The surface this binder covers on its target, a Holliday junction resolvase, is part helix and part loop. The helices present arginines and a tyrosine, while the loops mix nonpolar side chains with lysines, asparagines and acidic residues. The binder is a helical minibinder of 94 residues. All structures and binding outcomes here come from computational prediction, not from measurement.

Target sequence: MSGNKSRRKGHDYERAIRKEFRNYGWKFCETSRYASKMIDNAKIDLVGTDPFAIQCKSTTNNPSYHKILDQMKPNKPMYKLIYHKRQGGREYVIMEKNDWLEILEMLTENNIIKPY

Starting binder: SAYEEGMTEEEYEELEEGVRNAMEVLISARAEALGMSEETFARWYSQGLMRGLDAVAELLAERGLSYQSLTDDQMTEVWRVIGETIDEVIAENQ

Modelled complex:
């Protein structure tokens, strides 16, 4: 995909994820680009999504999620997520396994998910 | 309150806290990119935020809009006003 179309699809995807977060109750969720053009996004595409730091990717290629997660520099401890939309419309959320295990522990400790 | 157009004091404080919390994730990286200490950047950022909040309150009052009933598109415009004001203050003080 050419640079202009890839960038527009990336911006469209960010706004879609913003809408989902607002629908789930993150009412101050905004794209980093609209929040301030002078403030570096630190490779983070959405603000107002605590405790999640989010980068959005809409690509035809398999991204190096290791490099992307390492490049994300939130100012505080956060669960780093990649929201990845592939060509063909399938979408994935990628995170460090240890972050997922921490979330899983919270879900089981609070009886939201019960082990068999 | 429901009868006040624009923003109550409580709504102003809620918007301020929401924006500060949302933007916290980016502050260190941006201060570094601009060659400022975090303390200096935070000072100009806070000035810009306060001016932006005032601009938002004035905008909502002028348009007869209630903060509690803003649509998603209107919330995006609120963010734009705040972000542009912050950017102006920072640019004025580089």
């Amino acid at each position: 995909m050419s640079g202009n179309k890839s960038r527009r699809k990336g911006h469209d995807y960010e706004r879609a994820i913003r809408k989902e977060f607002r629908n789930y109750g993150w009412k101050f969720c905004e794209t980093s680009r609209y929040a301030s053009k002078m403030i570096d996004n630190a490779k983070i595409d959405l603000v107002g999504t605590d405790p999640f730091a989010i980068q959005c990717k809409s690509t035809t290629n398999n991204p190096s999620y290791h490099k992307i997660l390492d490049q994300m520099k939130p100012n505080k401890p956060m669960y780093k997520l990649i929201y990845h939309k592939r060509q063909g419309g399938r979408e994935y959320v990628i995170m460090e396994k240890n972050d997922w295990l921490e979330i899983l522990e919270m879900l089981t400790e609070n009886n939201i998910i019960k082990p068999y | 309150s429901a009868y006040e157009e624009g923003m109550t004091e409580e709504e102003y404080e809620e918007l301020e806290e929401g924006v500060r919390n949302a933007m916290e994730v980016l502050i260190s990286a941006r201060a570094e990119a601009l060659g400022m200490s975090e303390e200096t950047f935070a000072r100009w950022y806070s000035q810009g935020l306060m001016r932006g909040l005032d601009a938002v309150a004035e905008l909502l009052a002028e348009r007869g809009l209630s903060y509690q009933s803003l649509t998603d598109d209107q919330m995006t415009e609120v963010w734009r006003v705040i972000g542009e004001t912050i950017d102006e203050v920072i640019a004025e003080n580089q």

Each candidate carries two edits to the parent, meaning the best binder so far, and is compared with it.

We begin with A22E and D87E. The binder's A22, in helix 1, rests against target V47. Its D87, in helix 3, hydrogen-bonds to target S36 and the K37 backbone and lies against S36 and M38. In this variant, the predicted bond with the target is much weaker than in the parent. No reliable bound structure emerges, so explanations are inferences: glutamate may be too large and polar beside the valine, or the longer acid at 87 may overshoot its partners.

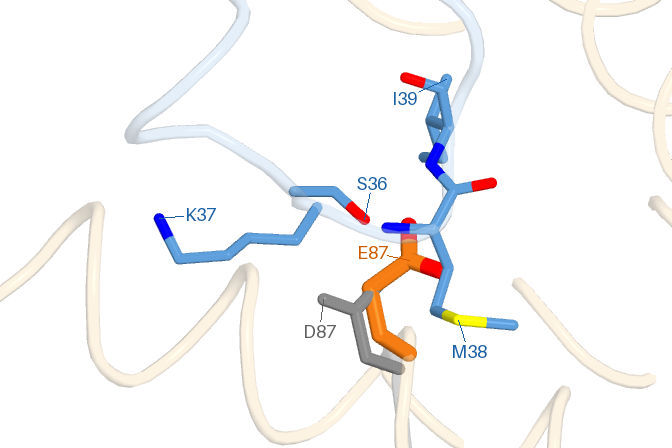
D87E, overlaid on the parent's pose near target S36, K37 and M38, with the old side chain gray, the new one orange and target residues blue. These views use one predicted model apiece and draw its polar contacts as dashes; the text counts only contacts that most of the models share.

Next come T76Q and D87G, both in helix 3. T76 hydrogen-bonds to target R22 and touches Y34, while D87 meets the target's S36 to M38 stretch. Per the model, the pair probably impairs recognition severely. The binder's placement is uncertain. Glycine has no side chain to make aspartate's hydrogen bonds and tends to destabilize helices, and glutamine may reach too far to replace threonine.

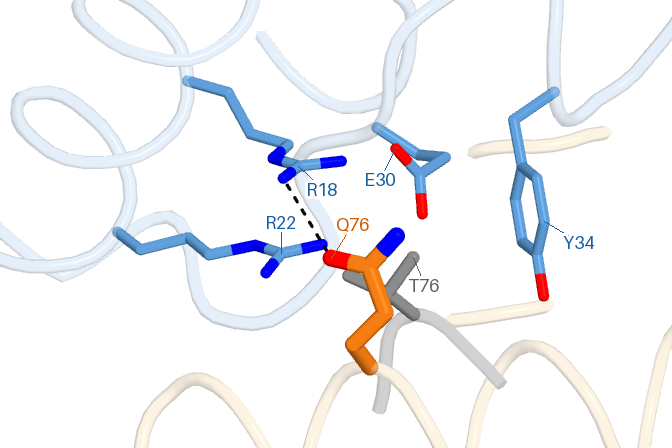
T76Q beside target R18, R22, E30 and Y34.

Now consider A33Q with D72A. A33, in helix 1, only grazes target D40, and D72, in helix 3, hydrogen-bonds through its backbone to target R22. The variant's predicted affinity sinks far below the parent's. It has no dependable pose, and the old contacts do not readily explain the loss, since alanine can make the same backbone bond. Removing an acid near the target's basic helix may matter.

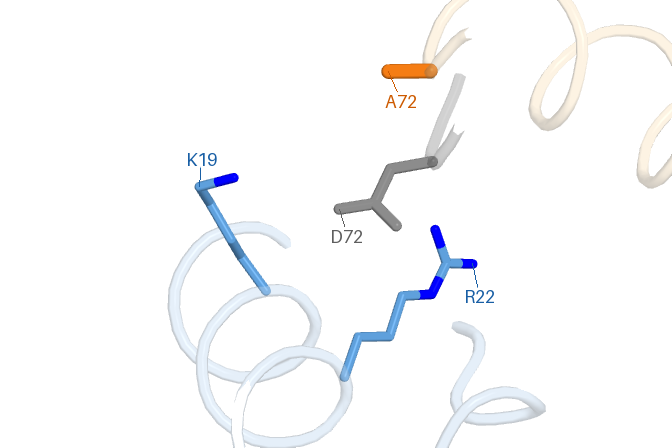
D72A, overlaid on the parent's pose near target K19 and R22.

L26I and I90E alter a helix 1 leucine that leans on target V47 and a helix 3 isoleucine at the fringe of target M38. With these edits, the target is expected to find the binder a looser partner. The model cannot settle on a complex. Isoleucine branches closer to the backbone than leucine and may fit differently, while glutamate brings charge toward a methionine.

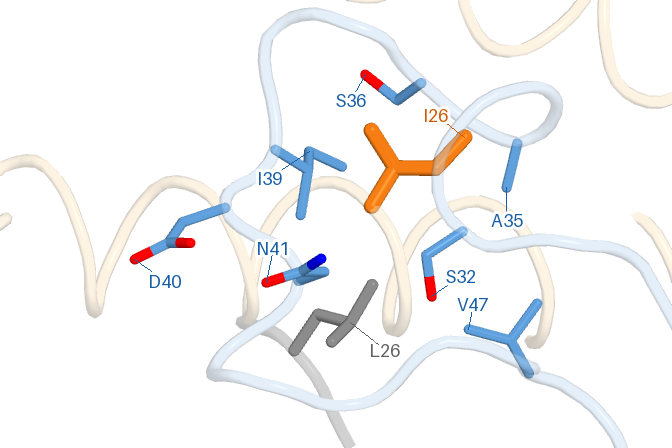
L26I, overlaid on the parent's pose among target residues including A35, I39 and V47.

L26K changes the same neighbor of target V47, together with Y45M at a helix 2 position with no lasting target contact. Taken together, the edits appear in the prediction to disfavor binding strongly. The bound arrangement is unresolved. Lysine's charge could be costly at a nonpolar contact, and losing the tyrosine could disturb the binder's own fold.

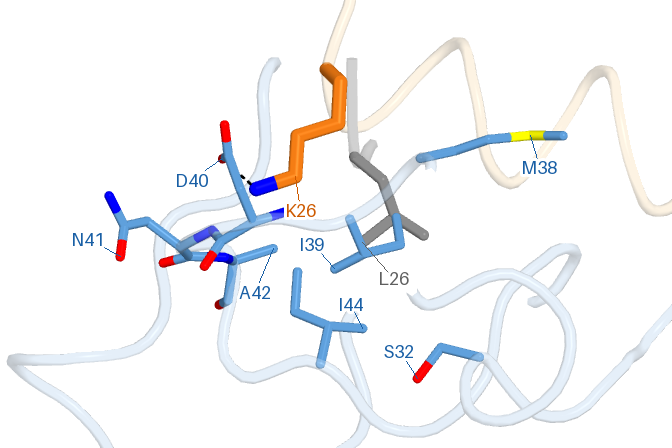
L26K among target residues including I39, D40, A42 and I44.

D72E and G83Y both lie in helix 3, where D72 has its backbone bond to target R22 and G83 just brushes target A35. The computed effect is unfavorable for binding. No trustworthy pose results. The charge at 72 is preserved, so crowding by a tyrosine ring where glycine stood is plausible, although the longer acid cannot be excluded.

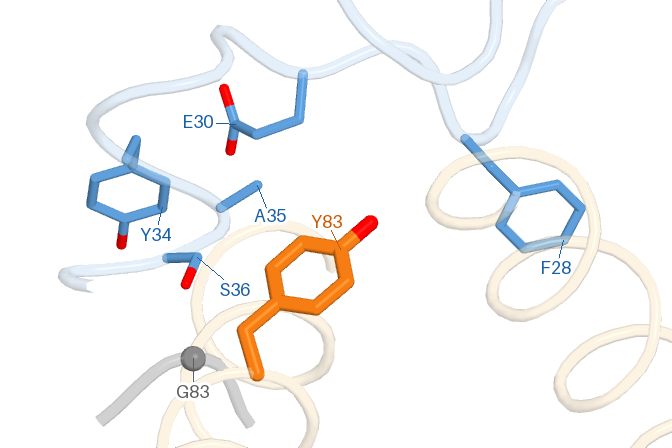
G83Y near target F28, E30, Y34, A35 and S36.

Take E14A with T76I. E14, in helix 1, forms a salt bridge with target K27 and touches F28, and T76 meets target R22 and Y34. In this variant, the modelled bond with the target is weaker than in the parent. Its geometry is uncertain, but both edits remove polar groups: alanine cannot form the salt bridge, and isoleucine keeps threonine's branching without its hydroxyl.

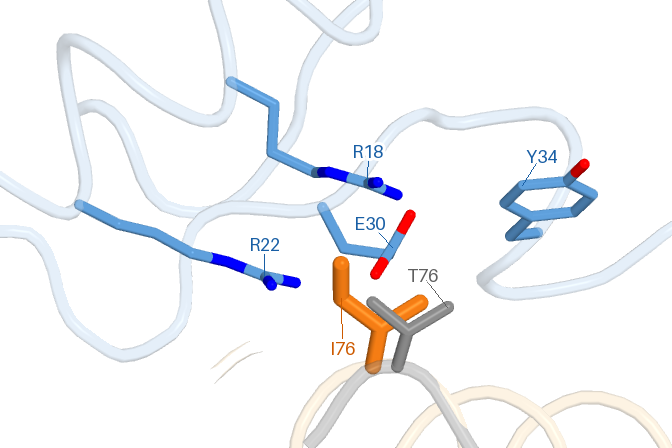
T76I, overlaid on the parent's pose near target R18, R22, E30 and Y34.

E14A appears again, replacing the partner of target K27, now with G18Q at a helix 1 glycine that skims target F28. Per the model, these edits probably impair recognition greatly. Again no binding mode is credible. Besides the missing salt bridge, glutamine may occupy room that the target's ring needs. E14A is never tested alone, so its share is unknown.

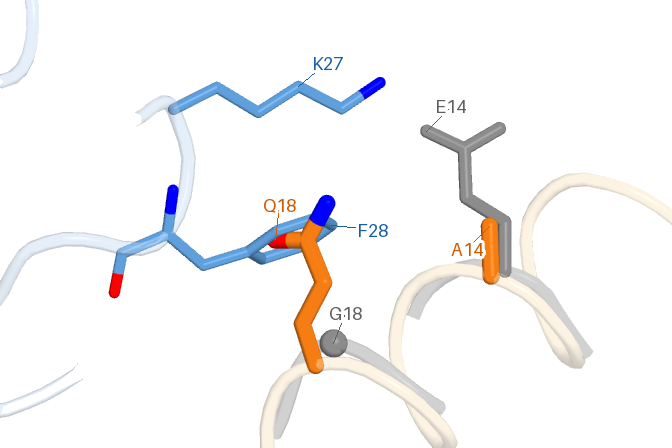
G18Q and E14A, overlaid on the parent's pose near target K27 and F28.

A22Q and R30L both sit in helix 1. A22 touches target V47, while R30 hydrogen-bonds to the backbone of target M38 and lies along M38, I39 and D40. The variant's predicted affinity falls below the parent's. The model offers no firm placement. Leucine cannot supply arginine's hydrogen bond, and glutamine, like glutamate earlier, may be too bulky and polar at 22.

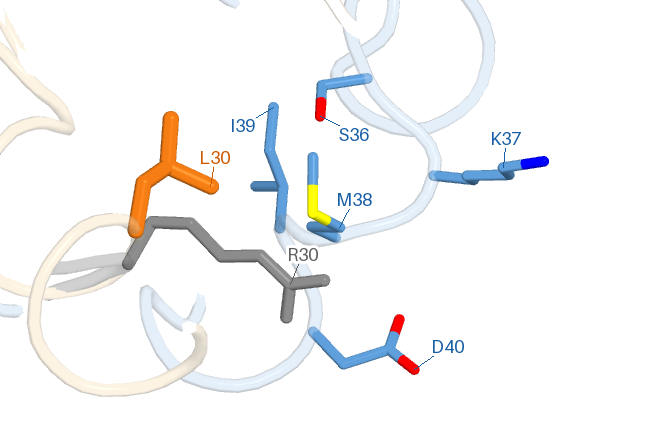
R30L beside the target stretch from S36 to D40.

A29Y and D87F introduce aromatic rings. A29, in helix 1, sits against target A42, and D87 hydrogen-bonds to target S36 and K37. The target is predicted to find this binder a looser partner. No convincing complex forms in the model. Tyrosine may not fit where two alanines meet, and phenylalanine gives up the hydrogen bonds at 87.

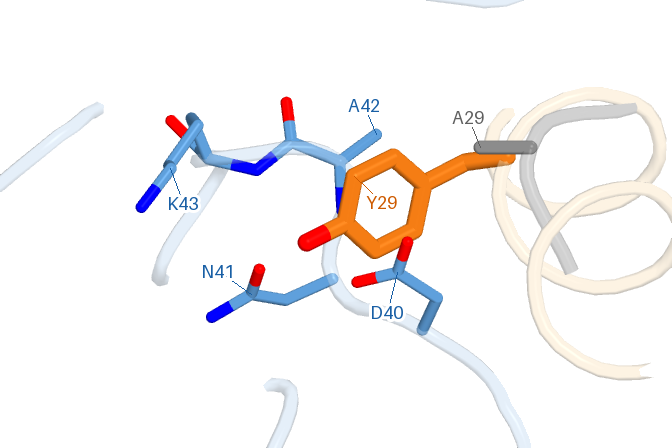
A29Y, overlaid on the parent's pose near target D40, N41, A42 and K43.

L26F enlarges the leucine against target V47, and I86R changes a helix 3 residue with no persistent target contact. Together they appear, by computation, to disfavor binding heavily. The pose is undetermined. Position 26 may need leucine's particular shape, which would fit the isoleucine and lysine results too, but arginine at 86 could also upset the binder's helical packing.

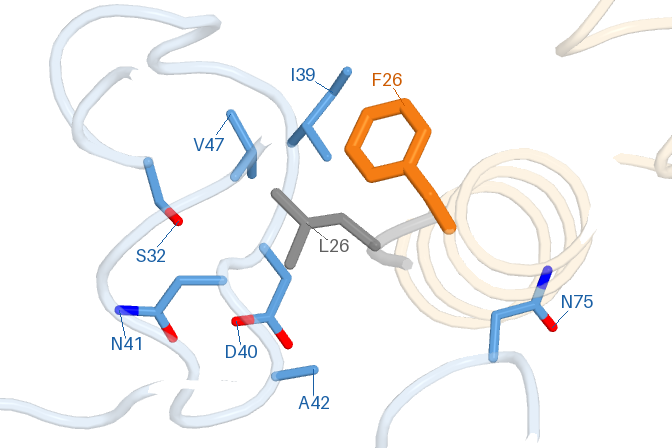
L26F, overlaid on the parent's pose among target residues including I39, A42 and V47.

R43E and R80E each reverse a charge. R43, in helix 2, has no steady contact with the target, and R80, in helix 3, only brushes target Y34. The predicted effect is favorable for binding, and this candidate becomes the parent. E80 now rests on Y34, while E43 still makes no regular contact. The binder's T76 gains a hydrogen bond to target R18, and its W79 trades a hydrogen bond to the target F28 backbone for packing against that residue. A more negative binder probably suits this lysine- and arginine-rich surface, though neither edit can be credited separately.

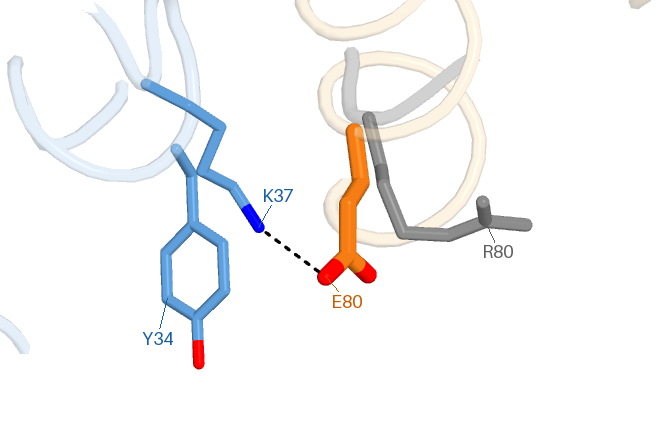
R80E near target Y34 and K37.

L15E and E38D follow. L15, in helix 1, lies against target F28, and the binder's E38, in helix 2, scarcely reaches target N75. In this variant, the predicted bond with the target is far weaker than in the parent. It cannot be placed with confidence. A carboxylate is a poor substitute for leucine against an aromatic ring, which suggests that the location of added negative charge matters.

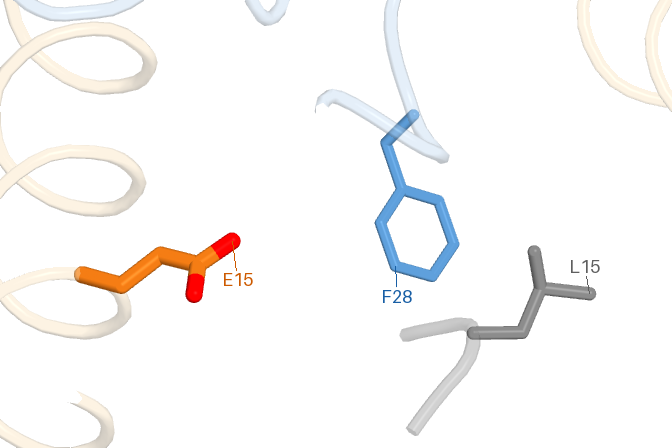
L15E, overlaid on the parent's pose beside target F28.

V25L and M75F alter two nonpolar contacts. V25, in helix 1, touches target P74 and M78 and shares a backbone-to-backbone hydrogen bond with N75. The binder's M75, in helix 3, meets target F28. Per the model, the pair probably enhances recognition, and both edits are carried forward. L25 keeps the backbone bond and M78, exchanging P74 for target I44 and K76. F75 contacts target K27 as well as F28, and the binder's F41 now reaches target M38. Larger nonpolar side chains may fill the interface better, with either or both responsible.

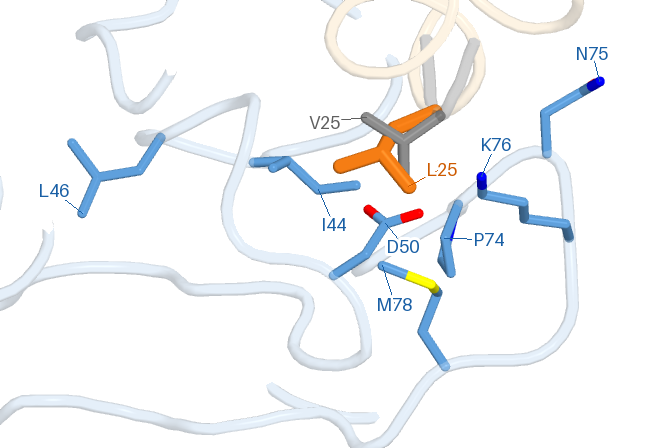
V25L among target residues including I44, P74, N75, K76 and M78.

Consider R30H with T76D. In the current parent, R30 hydrogen-bonds to target S36 and lies on M38, and T76 contacts target R22 and Y34. The variant's predicted affinity drops far below the parent's. No reliable structure accompanies the result. Histidine, like leucine, lacks arginine's reach. Aspartate might attract the target's arginines, but target E30 is also nearby, and threonine's small, neutral, hydroxyl-bearing side chain may suit this mixed site better than any replacement tried.

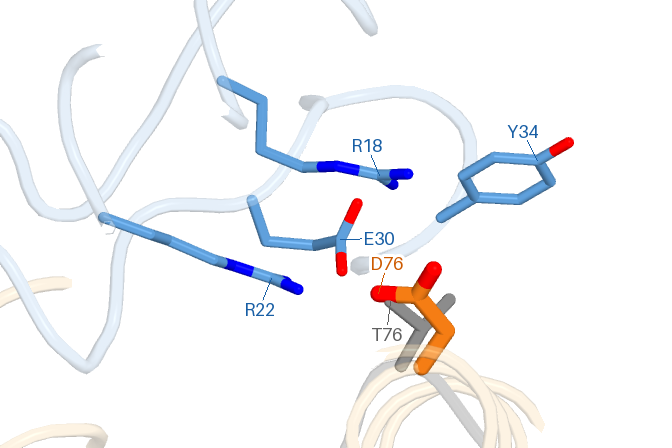
T76D, overlaid on the parent's pose near target R18, R22, E30 and Y34.

L25V and I27L lie in helix 1. The first restores valine where leucine touches target I44, K76 and M78, and the second replaces an isoleucine that hardly meets target N75. The target is expected to find this binder a tighter partner, and it becomes the parent. V25 returns to target P74 and M78 with its backbone bond intact, and L27 settles against N75. The binder's A29 shifts from target N41 to D40, and its A33 loses target I39. Leucine at 27 may fit this loop better, and leucine at 25 is evidently dispensable, but the two edits are not separated.

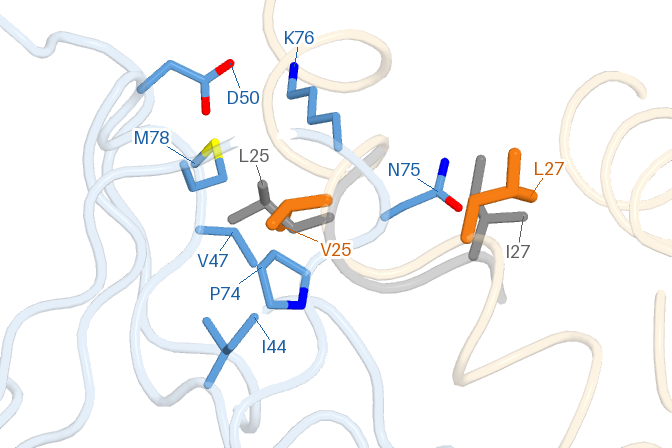
L25V and I27L among target residues including I44, P74, N75 and M78.

This last candidate is the best overall. It differs from the start by I27L, R43E, M75F and R80E, is predicted to bind far better, and has a confidently modelled interface.

Final binder: SAYEEGMTEEEYEELEEGVRNAMEVLLSARAEALGMSEETFAEWYSQGLMRGLDAVAELLAERGLSYQSLTDDQFTEVWEVIGETIDEVIAENQ

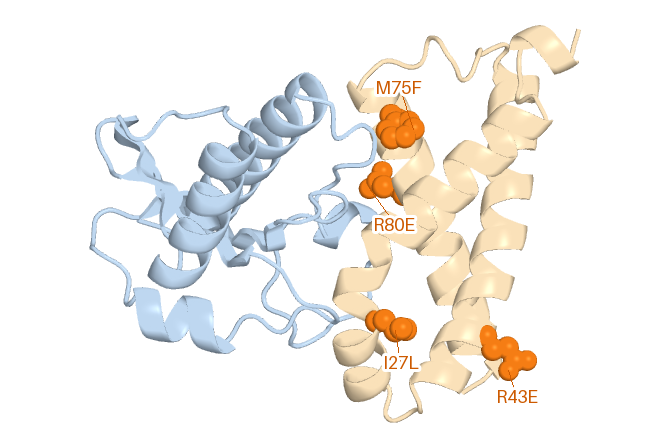
The final complex, with the target pale blue, the binder pale orange and side chains that differ from the start as orange spheres.

What does this target want? The predictions favor an interface carried by binder helices 1 and 3, with nonpolar side chains over the target's F28 and V47. F75 and W79 cover F28, while A22, M23, L26 and W79 gather around V47. At the target's P74 to M78 loop, they favor valine or leucine at binder position 25, leucine at 27, and polar contacts from E24 and S28.

They also favor keeping the binder's other polar anchors: E14 for target K27, T76 for target R18, R22 and E30, R30 for target S36 and D40, and D87 for target S36 and the K37 backbone. Glutamates at binder positions 43 and 80 are favored as a pair. Since the edits come in pairs, the cautions are tentative for any single position. Avoid bulk at the binder's G18, A22, A29 and G83, charge at L15 or L26, and the assumption that a similar side chain can stand in for L26, T76 or D87.